# Minibinder variants against aromatase

The target is a portion of aromatase, the enzyme that converts androgens to estrogens. Its site for this 85-residue minibinder is an exposed strand edge flanked by hydrophobic side chains, loops and a short helix.

Target sequence: MFEGHDTTASGLSWVLYNLAKHPEYQERCRAEVDDLLEGRDSDENDLSNLPFITMCIKESLRLYPPVPAVTRRLTQEMTVPGKRVIPPGNICLVSIYGTHHNPHIWPDPEVYNPLRFDPENSKGRSPYAFIPFSAGPRNCIGQNFAMAEMRVATALTVRRFRITPRDSKVRRLPELILRAEGGLWLRTAPPTGANN

Starting binder: MPIVIFINLKIKELTVVVGDDERPASDYGVTIRRLSDDEWLVDYAAYRFRIVRSGDILRITLYRRDDDGKYHQVPFDVDLDLRNQ

Predicted structure:
């Protein structure tokens, strides 16, 4: 039975899988960590300044959101755009998966591309286009904590290992969007040119 | 711009909102088809939500249309127990 911990672990697994599949992005992540830690007087606990790794994590969460939808019954009326009023008793479904894969928001939505989250490319995009942990401001605290955990784990992993996928394709289970059939398997090796 | 579906079980109607834009969802290519009192399809871009009420269970499945026009279920399947909402 998997509570809270498995959501972060599943998210991290997909991040590492996407980096394993895209060696150019993995190497850029590694170079970013190396520059932060080896070329500067920096605290090892200060891994918050890893913008490219953060972009890679966000893109993985876009494609593989840990929670694909949230639902709730409205207890009070809600005014929506166009002066429409939704009465209480309605079931409200917010499609996180559908929002993240909507080609009107995300061109070529099935392609893993961390550069979507470059600040220049993020201009004009609604803050509600990317909602991997839910819509609404009160979920920002949990989102920041999960992002920090994944950032640290990703940084330390790419620093120590060059990772490649064991299997060329991974099939997601229909009822478990956070899991791959047979597990998510990676091969590890020392990084080529490590410590250069 | 989130896609939000409001399901009114009393009058058996859906309302779809795209983000905070005042324009109707149909301007974004959203269509809603009511197949019966208890079954709806909501289409947008390459995606289709199928919403089915069976007693106290509301089942929501998502499909993606490929380049040949064929719909395939994606890993999205929500069963909502209406007694617990």
């Amino acid at each position: 039975m998997f509570e809270g911990h498995d959501t972060t672990a599943s998210g991290l697994s997909w991040v590492l899988y996407n980096l394993a599949k895209h060696p150019e992005y993995q190497e850029r992540c590694r170079a970013e960590v190396d520059d932060l830690l080896e070329g500067r007087d920096s605290d090892e606990n200060d891994l918050s300044n890893l913008p490219f790794i953060t972009m890679c994590i966000k893109e993985s969460l876009r494609l593989y959101p840990p929670v694909p939808a949230v639902t709730r019954r409205l207890t009070q009326e809600m005014t929506v755009p166009g002066k429409r009023v939704i009465p209480p008793g309605n079931i409200c479904l917010v499609s996180i998966y559908g929002t993240h894969h909507n080609p009107h928001i995300w061109p070529d939505p099935e392609v893993y591309n961390p550069l979507r989250f470059d600040p220049e490319n993020s201009k004009g995009r609604s803050p509600y286009a990317f909602i991997p942990f839910s819509a609404g401001p009160r979920n920002c605290i949990g989102q920041n904590f999960a992002m920090a955990e994944m950032r640290v784990a990703t940084a330390l992993t790419v620093r120590r290992f060059r990772i490649t996928p064991r299997d060329s394709k991974v099939r997601r289970l229909p009822e478990l969007i956070l899991r791959a059939e047979g597990g998510l398997w990676l091969r590890t090796a020392p990084p080529t040119g490590a410590n250069n | 711009m989130p896609i939000v579906i409001f399901i009114n079980l009393k009058i058996k109607e859906l309302t779809v909102v795209v983000g905070d834009d005042e324009r109707p969802a149909s301007d974004y290519g959203v269509t809603i088809r009511r197949l019966s009192d208890d079954e709806w399809l909501v289409d947008y871009a390459a995606y289709r939500f199928r919403i089915v009420r069976s007693g106290d269970i509301l089942r929501i499945t998502l499909y993606r249309r490929d380049d040949d026009g064929k719909y395939h279920q994606v890993p999205f399947d929500v069963d909502l127990d209406l007694r617990n909402q």

Binder residues I3, I5 and I7 initially pair backbone to backbone with target S95, L93 and I91. Every structure and binding effect here comes from computation, not measurement. Each trial is compared with the incumbent, the best design so far, whose mutations carry forward.

## 1. L80I

I'm worried L80I might wreck binding. Should I be?

Prediction: No, it seems to leave binding alone. Either isomer on this binder strand rests against target T71. Binder Y44 gains a hydrogen bond to target N102, but the starting design remains the incumbent.

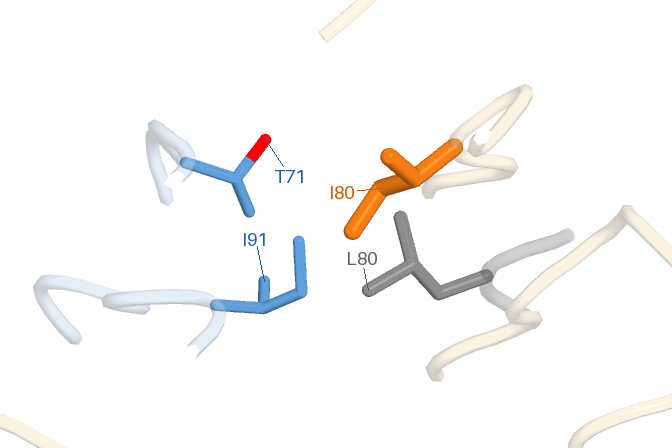
L80I beside target T71 and I91, with the old side chain gray, the new one orange and target residues blue. Here and below, any dashes link polar atoms that lie close in one sampled model; the text follows the consensus of the predictions, so the two can differ.

## 2. E22D

Which label fits E22D: beneficial, detrimental or neutral?

Prediction: Neutral. In a binder loop, glutamate grazes target P81 and G82, whereas the shorter aspartate settles against G82. Gains elsewhere at target I91 may offset losses at target Y97. The incumbent stays.

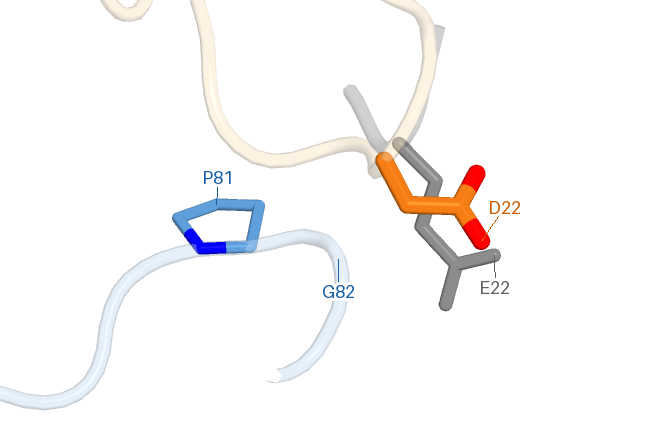
E22D near target P81 and G82.

## 3. F6W+D21M

Is my colleague right that F6W+D21M binds more poorly than the incumbent?

Prediction: Yes, far more poorly. F6, on the binder's first strand, nestles among target L74, M78, V80, I86 and C92, while binder loop residue D21 only brushes target P81. The variant cannot be placed reliably. F6 has more to lose, but this pair alone cannot assign blame.

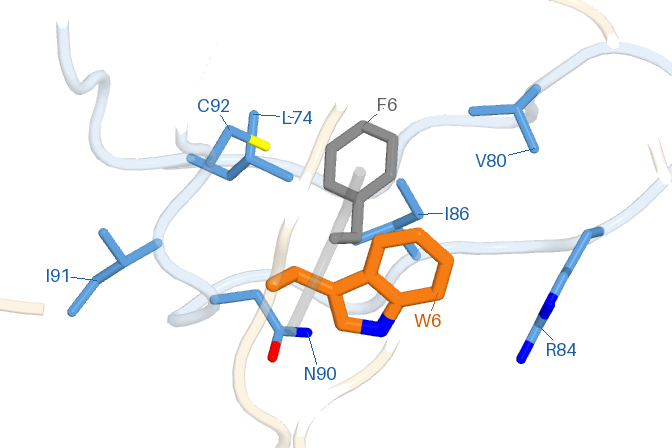
F6W among target L74, V80, I86 and C92.

## 4. I3M+F6M

Would you kindly tell me whether I3M+F6M is a gain or a loss?

Prediction: Seemingly a large loss. Binder loop residue I3 normally hydrogen-bonds through its backbone to target S95 and T99, and binder F6 fills the hydrophobic pocket. With two methionines, no dependable binding arrangement emerges. Their flexibility may loosen either anchor.

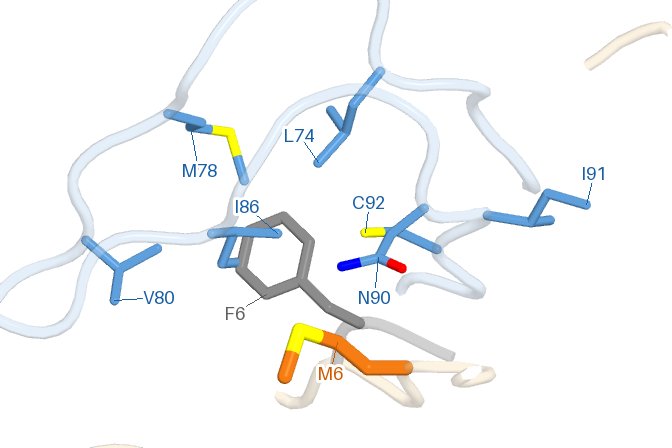
F6M among target L74, M78, V80, I86 and C92.

## 5. P2Y

In which direction does P2Y shift affinity?

Prediction: Neither; affinity is likely unchanged. Near the binder's N-terminus, proline and tyrosine both lie against target Y128. The hydrogen bond from binder Y44 to target N102 appears again, and the incumbent holds.

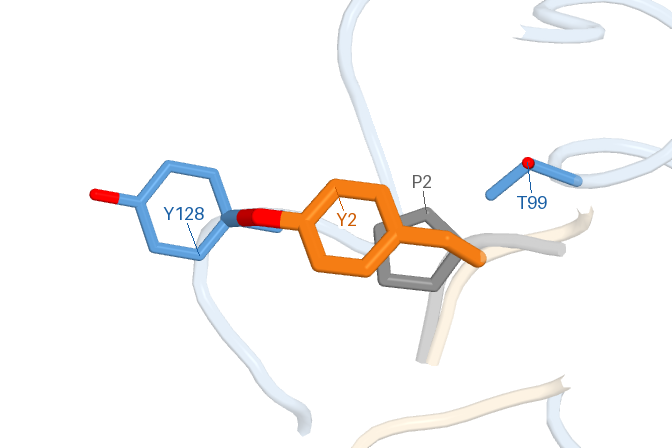
P2Y beside target T99 and Y128.

## 6. F6W

Should I worry that F6W alone might wreck binding?

Prediction: Yes, binding is expected to worsen sharply. The phenylalanine's pocket contacts give way to a complex too uncertain to interpret. Tryptophan is probably too bulky for this pocket, and it suffices to explain trial 3 without D21M.

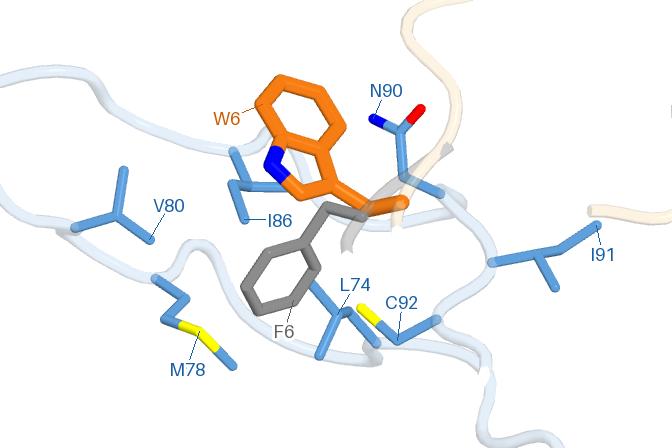
F6W with target L74, M78, V80, I86 and C92.

## 7. F76V

Is F76V beneficial, detrimental or neutral?

Prediction: Neutral. In this binder loop, valine keeps phenylalanine's contacts with target P68 and Y97 but loses A69. The full ring appears dispensable, though the incumbent retains it.

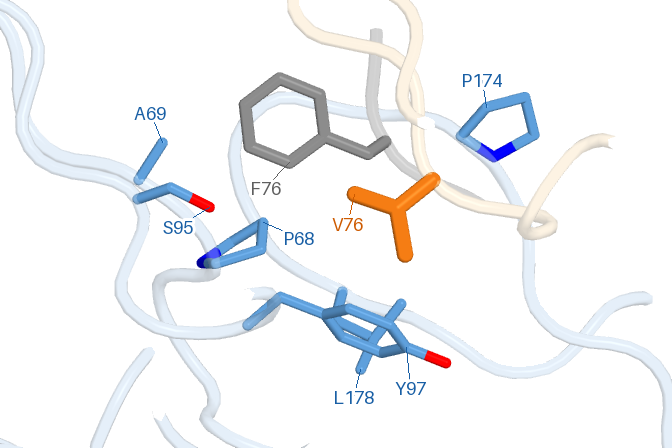
F76V near target P68, A69 and Y97.

## 8. E22D+L80I

My colleague thinks E22D+L80I binds more poorly than the incumbent. Is that true?

Prediction: No, it should bind more strongly, and it becomes the incumbent. Binder D22 sits against target G82, which glutamate only skimmed, and binder I80 preserves the contact with target T71. Binder Y44 bonds to target N102, as it also does in neutral trials. Neither mutation helps alone, so small effects may add up; the contacts do not settle why.

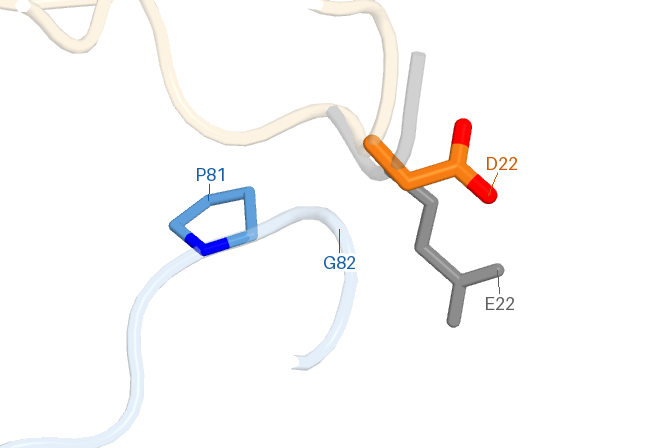
E22D beside target P81 and G82.

## 9. L82M

In your view, is L82M a gain or a loss?

Prediction: Seemingly a loss. Leucine in the binder's terminal loop presses against target I91, while methionine only grazes I91 and R73. Binder V74 also parts from target Y97. The branched leucine probably fits this hydrophobic spot more snugly.

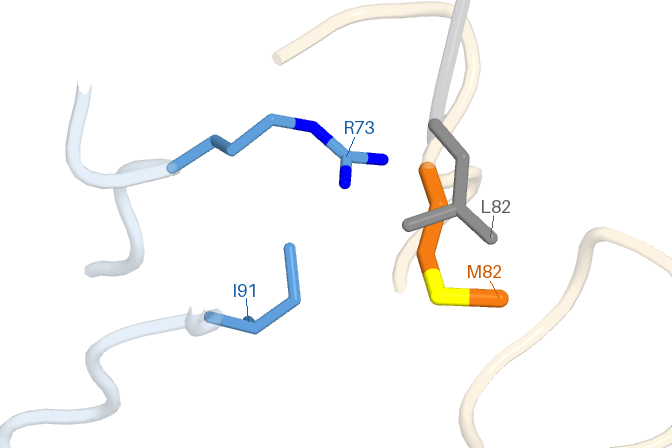
L82M near target R73 and I91.

## 10. D22Y

Which way does D22Y move affinity?

Prediction: Downward; affinity likely drops. The binder loop's contact shifts from target G82 to P81. A short side chain may suit this glycine-containing loop better than a bulky ring does.

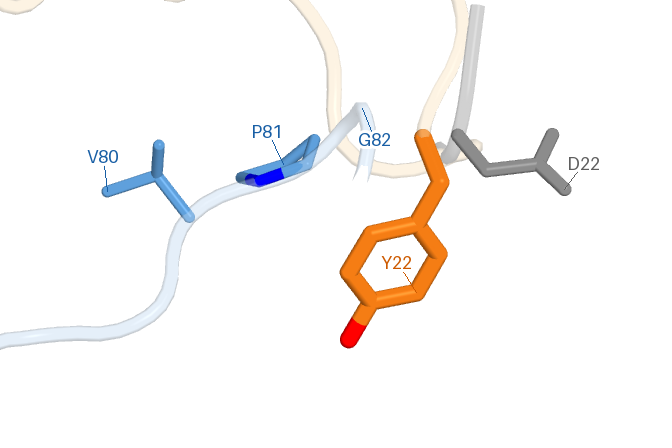
D22Y beside target V80, P81 and G82.

## 11. I3V+I5L

I'm worried about what I3V+I5L does to binding. Should I be?

Prediction: Yes, binding is expected to weaken. Both binder positions keep their backbone hydrogen bonds. V3 adds packing against target S95 and T99, and L5 against target L93. However, binder Y47 and V74 lose their packing with target H101 and Y97 respectively, perhaps outweighing those additions.

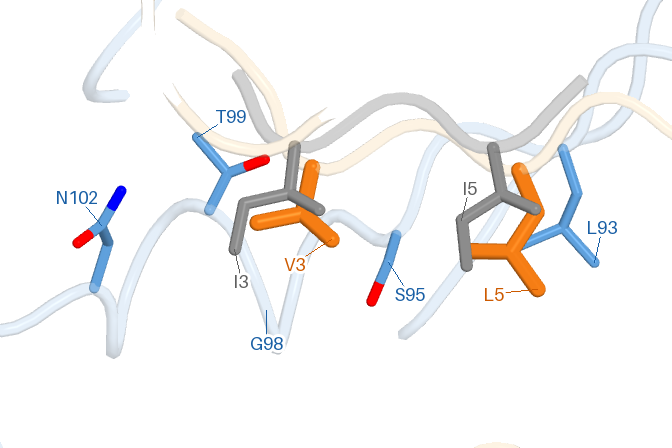
I3V+I5L along target L93, S95, G98 and T99.

## 12. F76M

How would you label F76M: beneficial, detrimental or neutral?

Prediction: Neutral. Like valine, methionine gives up target A69 while holding P68 and Y97, suggesting that this patch accepts varied hydrophobic shapes. Binder F76 stays.

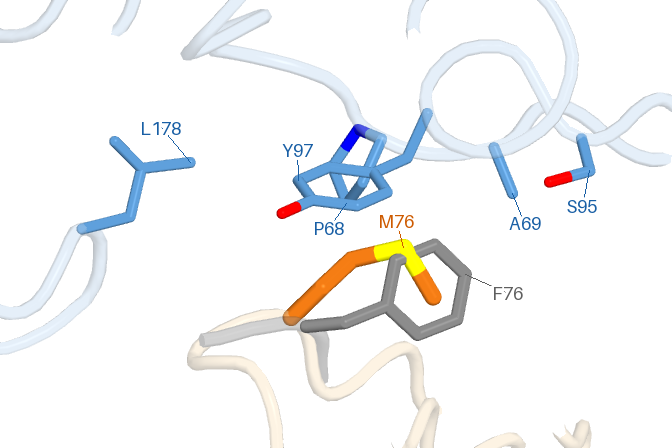
F76M near target P68, A69 and Y97.

## 13. I5L

Does I5L alone bind more poorly than the incumbent, as my colleague believes?

Prediction: No, it should bind more strongly, and it takes over as incumbent. On the binder's first strand, leucine keeps the backbone bond to target L93 and adds packing against it, plausibly because it branches farther from the backbone. This points to I3V, at least alongside L5, as the liability in trial 11.

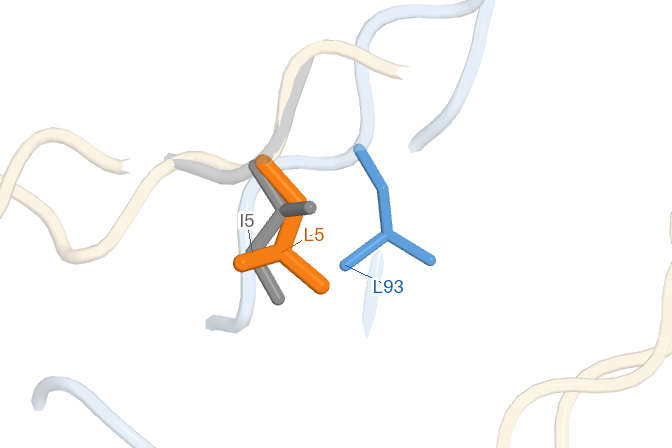
I5L opposite target L93.

## 14. N8E+D21E

Would you call N8E+D21E a gain or a loss?

Prediction: Seemingly a heavy loss. N8, on the binder's first strand, lies against target N90 and makes a backbone hydrogen bond to it. Binder D21 scarcely reaches target P81 and G82. The variant has no trustworthy placement. A longer, charged residue at position 8 may disrupt strand pairing, but neither mutation is tested alone.

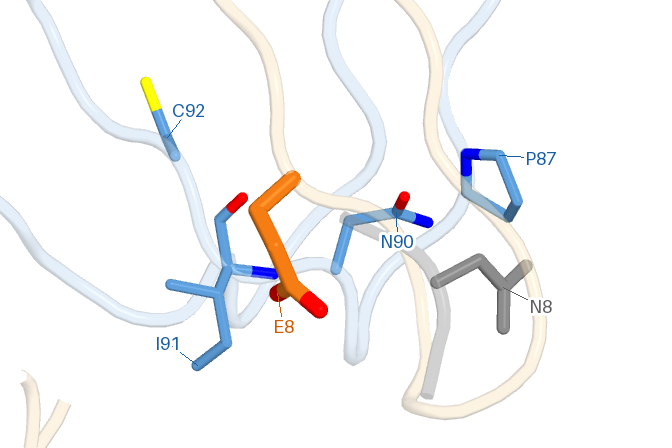
N8E, overlaid on the earlier design's pose, near target P87, N90, I91 and C92.

## 15. F49Y

In which direction would F49Y shift affinity?

Prediction: Upward; affinity likely rises, making this the incumbent. The ring, on the binder's fifth strand, still meets target S95 and now hydrogen-bonds to it, a plausible benefit of the added hydroxyl. Binder I3, Y44 and Y47 gain contacts with target S95, H104 and Y97 respectively, while binder V4 and L5 lose packing against target V94 and L93.

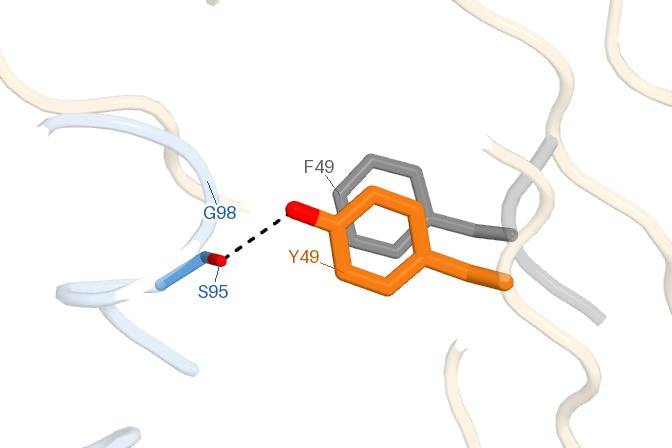
F49Y beside target S95 and G98.

## 16. T15Y+Y49I

Should I fear that T15Y+Y49I might wreck binding?

Prediction: Yes, binding is expected to be far worse. T15, on the binder's second strand, rests on target I86, and binder Y49 bonds to target S95. No credible complex emerges after their replacement. Crowding at position 15, loss of the ring and hydroxyl at 49, or both could be responsible.

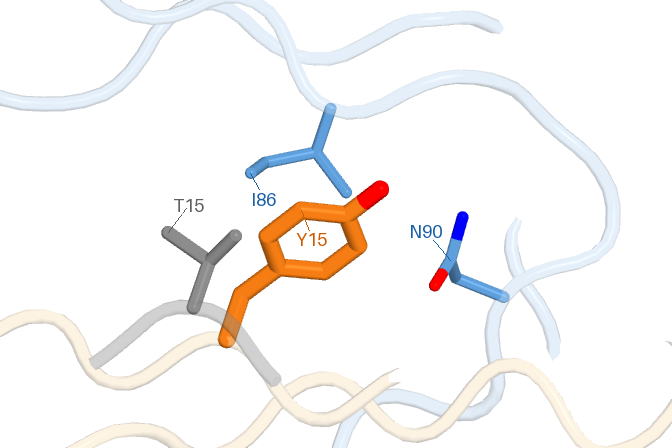
T15Y near target I86 and N90.

## 17. L5I

Which describes L5I: beneficial, detrimental or neutral?

Prediction: Neutral, so binder L5 stays. Both residues make the backbone bond to target L93. Leucine's extra packing disappears with F49Y, which may explain why reverting now costs little.

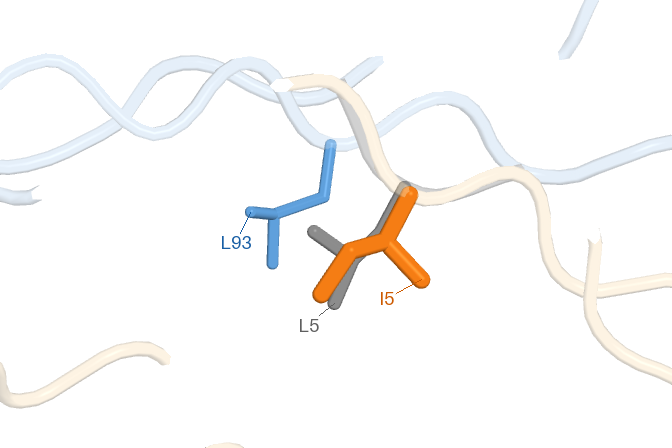
L5I opposite target L93.

## 18. D20K+A45V

My colleague expects D20K+A45V to bind more poorly than the incumbent. Do you agree?

Prediction: No, binding should be comparable. In the binder's loops, position 20 still only brushes target P81 despite the charge reversal, and position 45 still meets target P103. Binder V4 regains target V94, while binder I3 loses contact with target N102 and binder Y44 its bond to target H104. The incumbent stands.

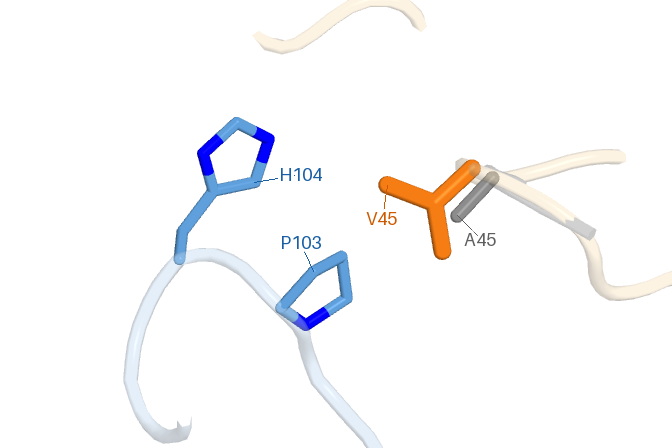
A45V beside target P103 and H104.

## What does this target want from a binder?

The best design carries I5L+E22D+F49Y+L80I. It is predicted to bind far better than the start, with a confidently modelled interface.

Final binder: MPIVLFINLKIKELTVVVGDDDRPASDYGVTIRRLSDDEWLVDYAAYRYRIVRSGDILRITLYRRDDDGKYHQVPFDVDIDLRNQ

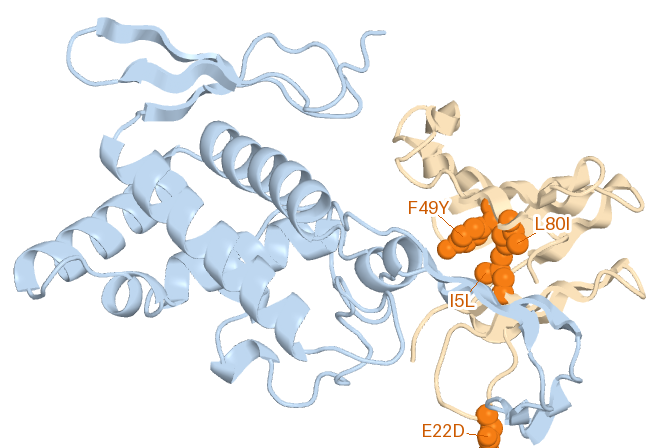
The final complex, with the target pale blue, the binder pale orange and side chains that differ from the start as orange spheres.

The predictions favor a binder strand paired along target I91 to S95, with binder F6 in the adjoining hydrophobic pocket and binder Y49 hydrogen-bonded to target S95. They also favor binder I3, L82, and D22 together with I80. Leucine's advantage at position 5 depends on its surroundings. In the model, binder Y44, Y47 and R64 extend the interface across target H101 to H104 and E110, though no trial varies them.

Binder positions 2, 20, 45 and 76 tolerate the substitutions tried. The predictions argue against tryptophan at 6, tyrosine at 22, methionine at 82 and probably valine at 3. They also strongly disfavor I3M+F6M, N8E+D21E and T15Y+Y49I, without showing which member of each pair is responsible.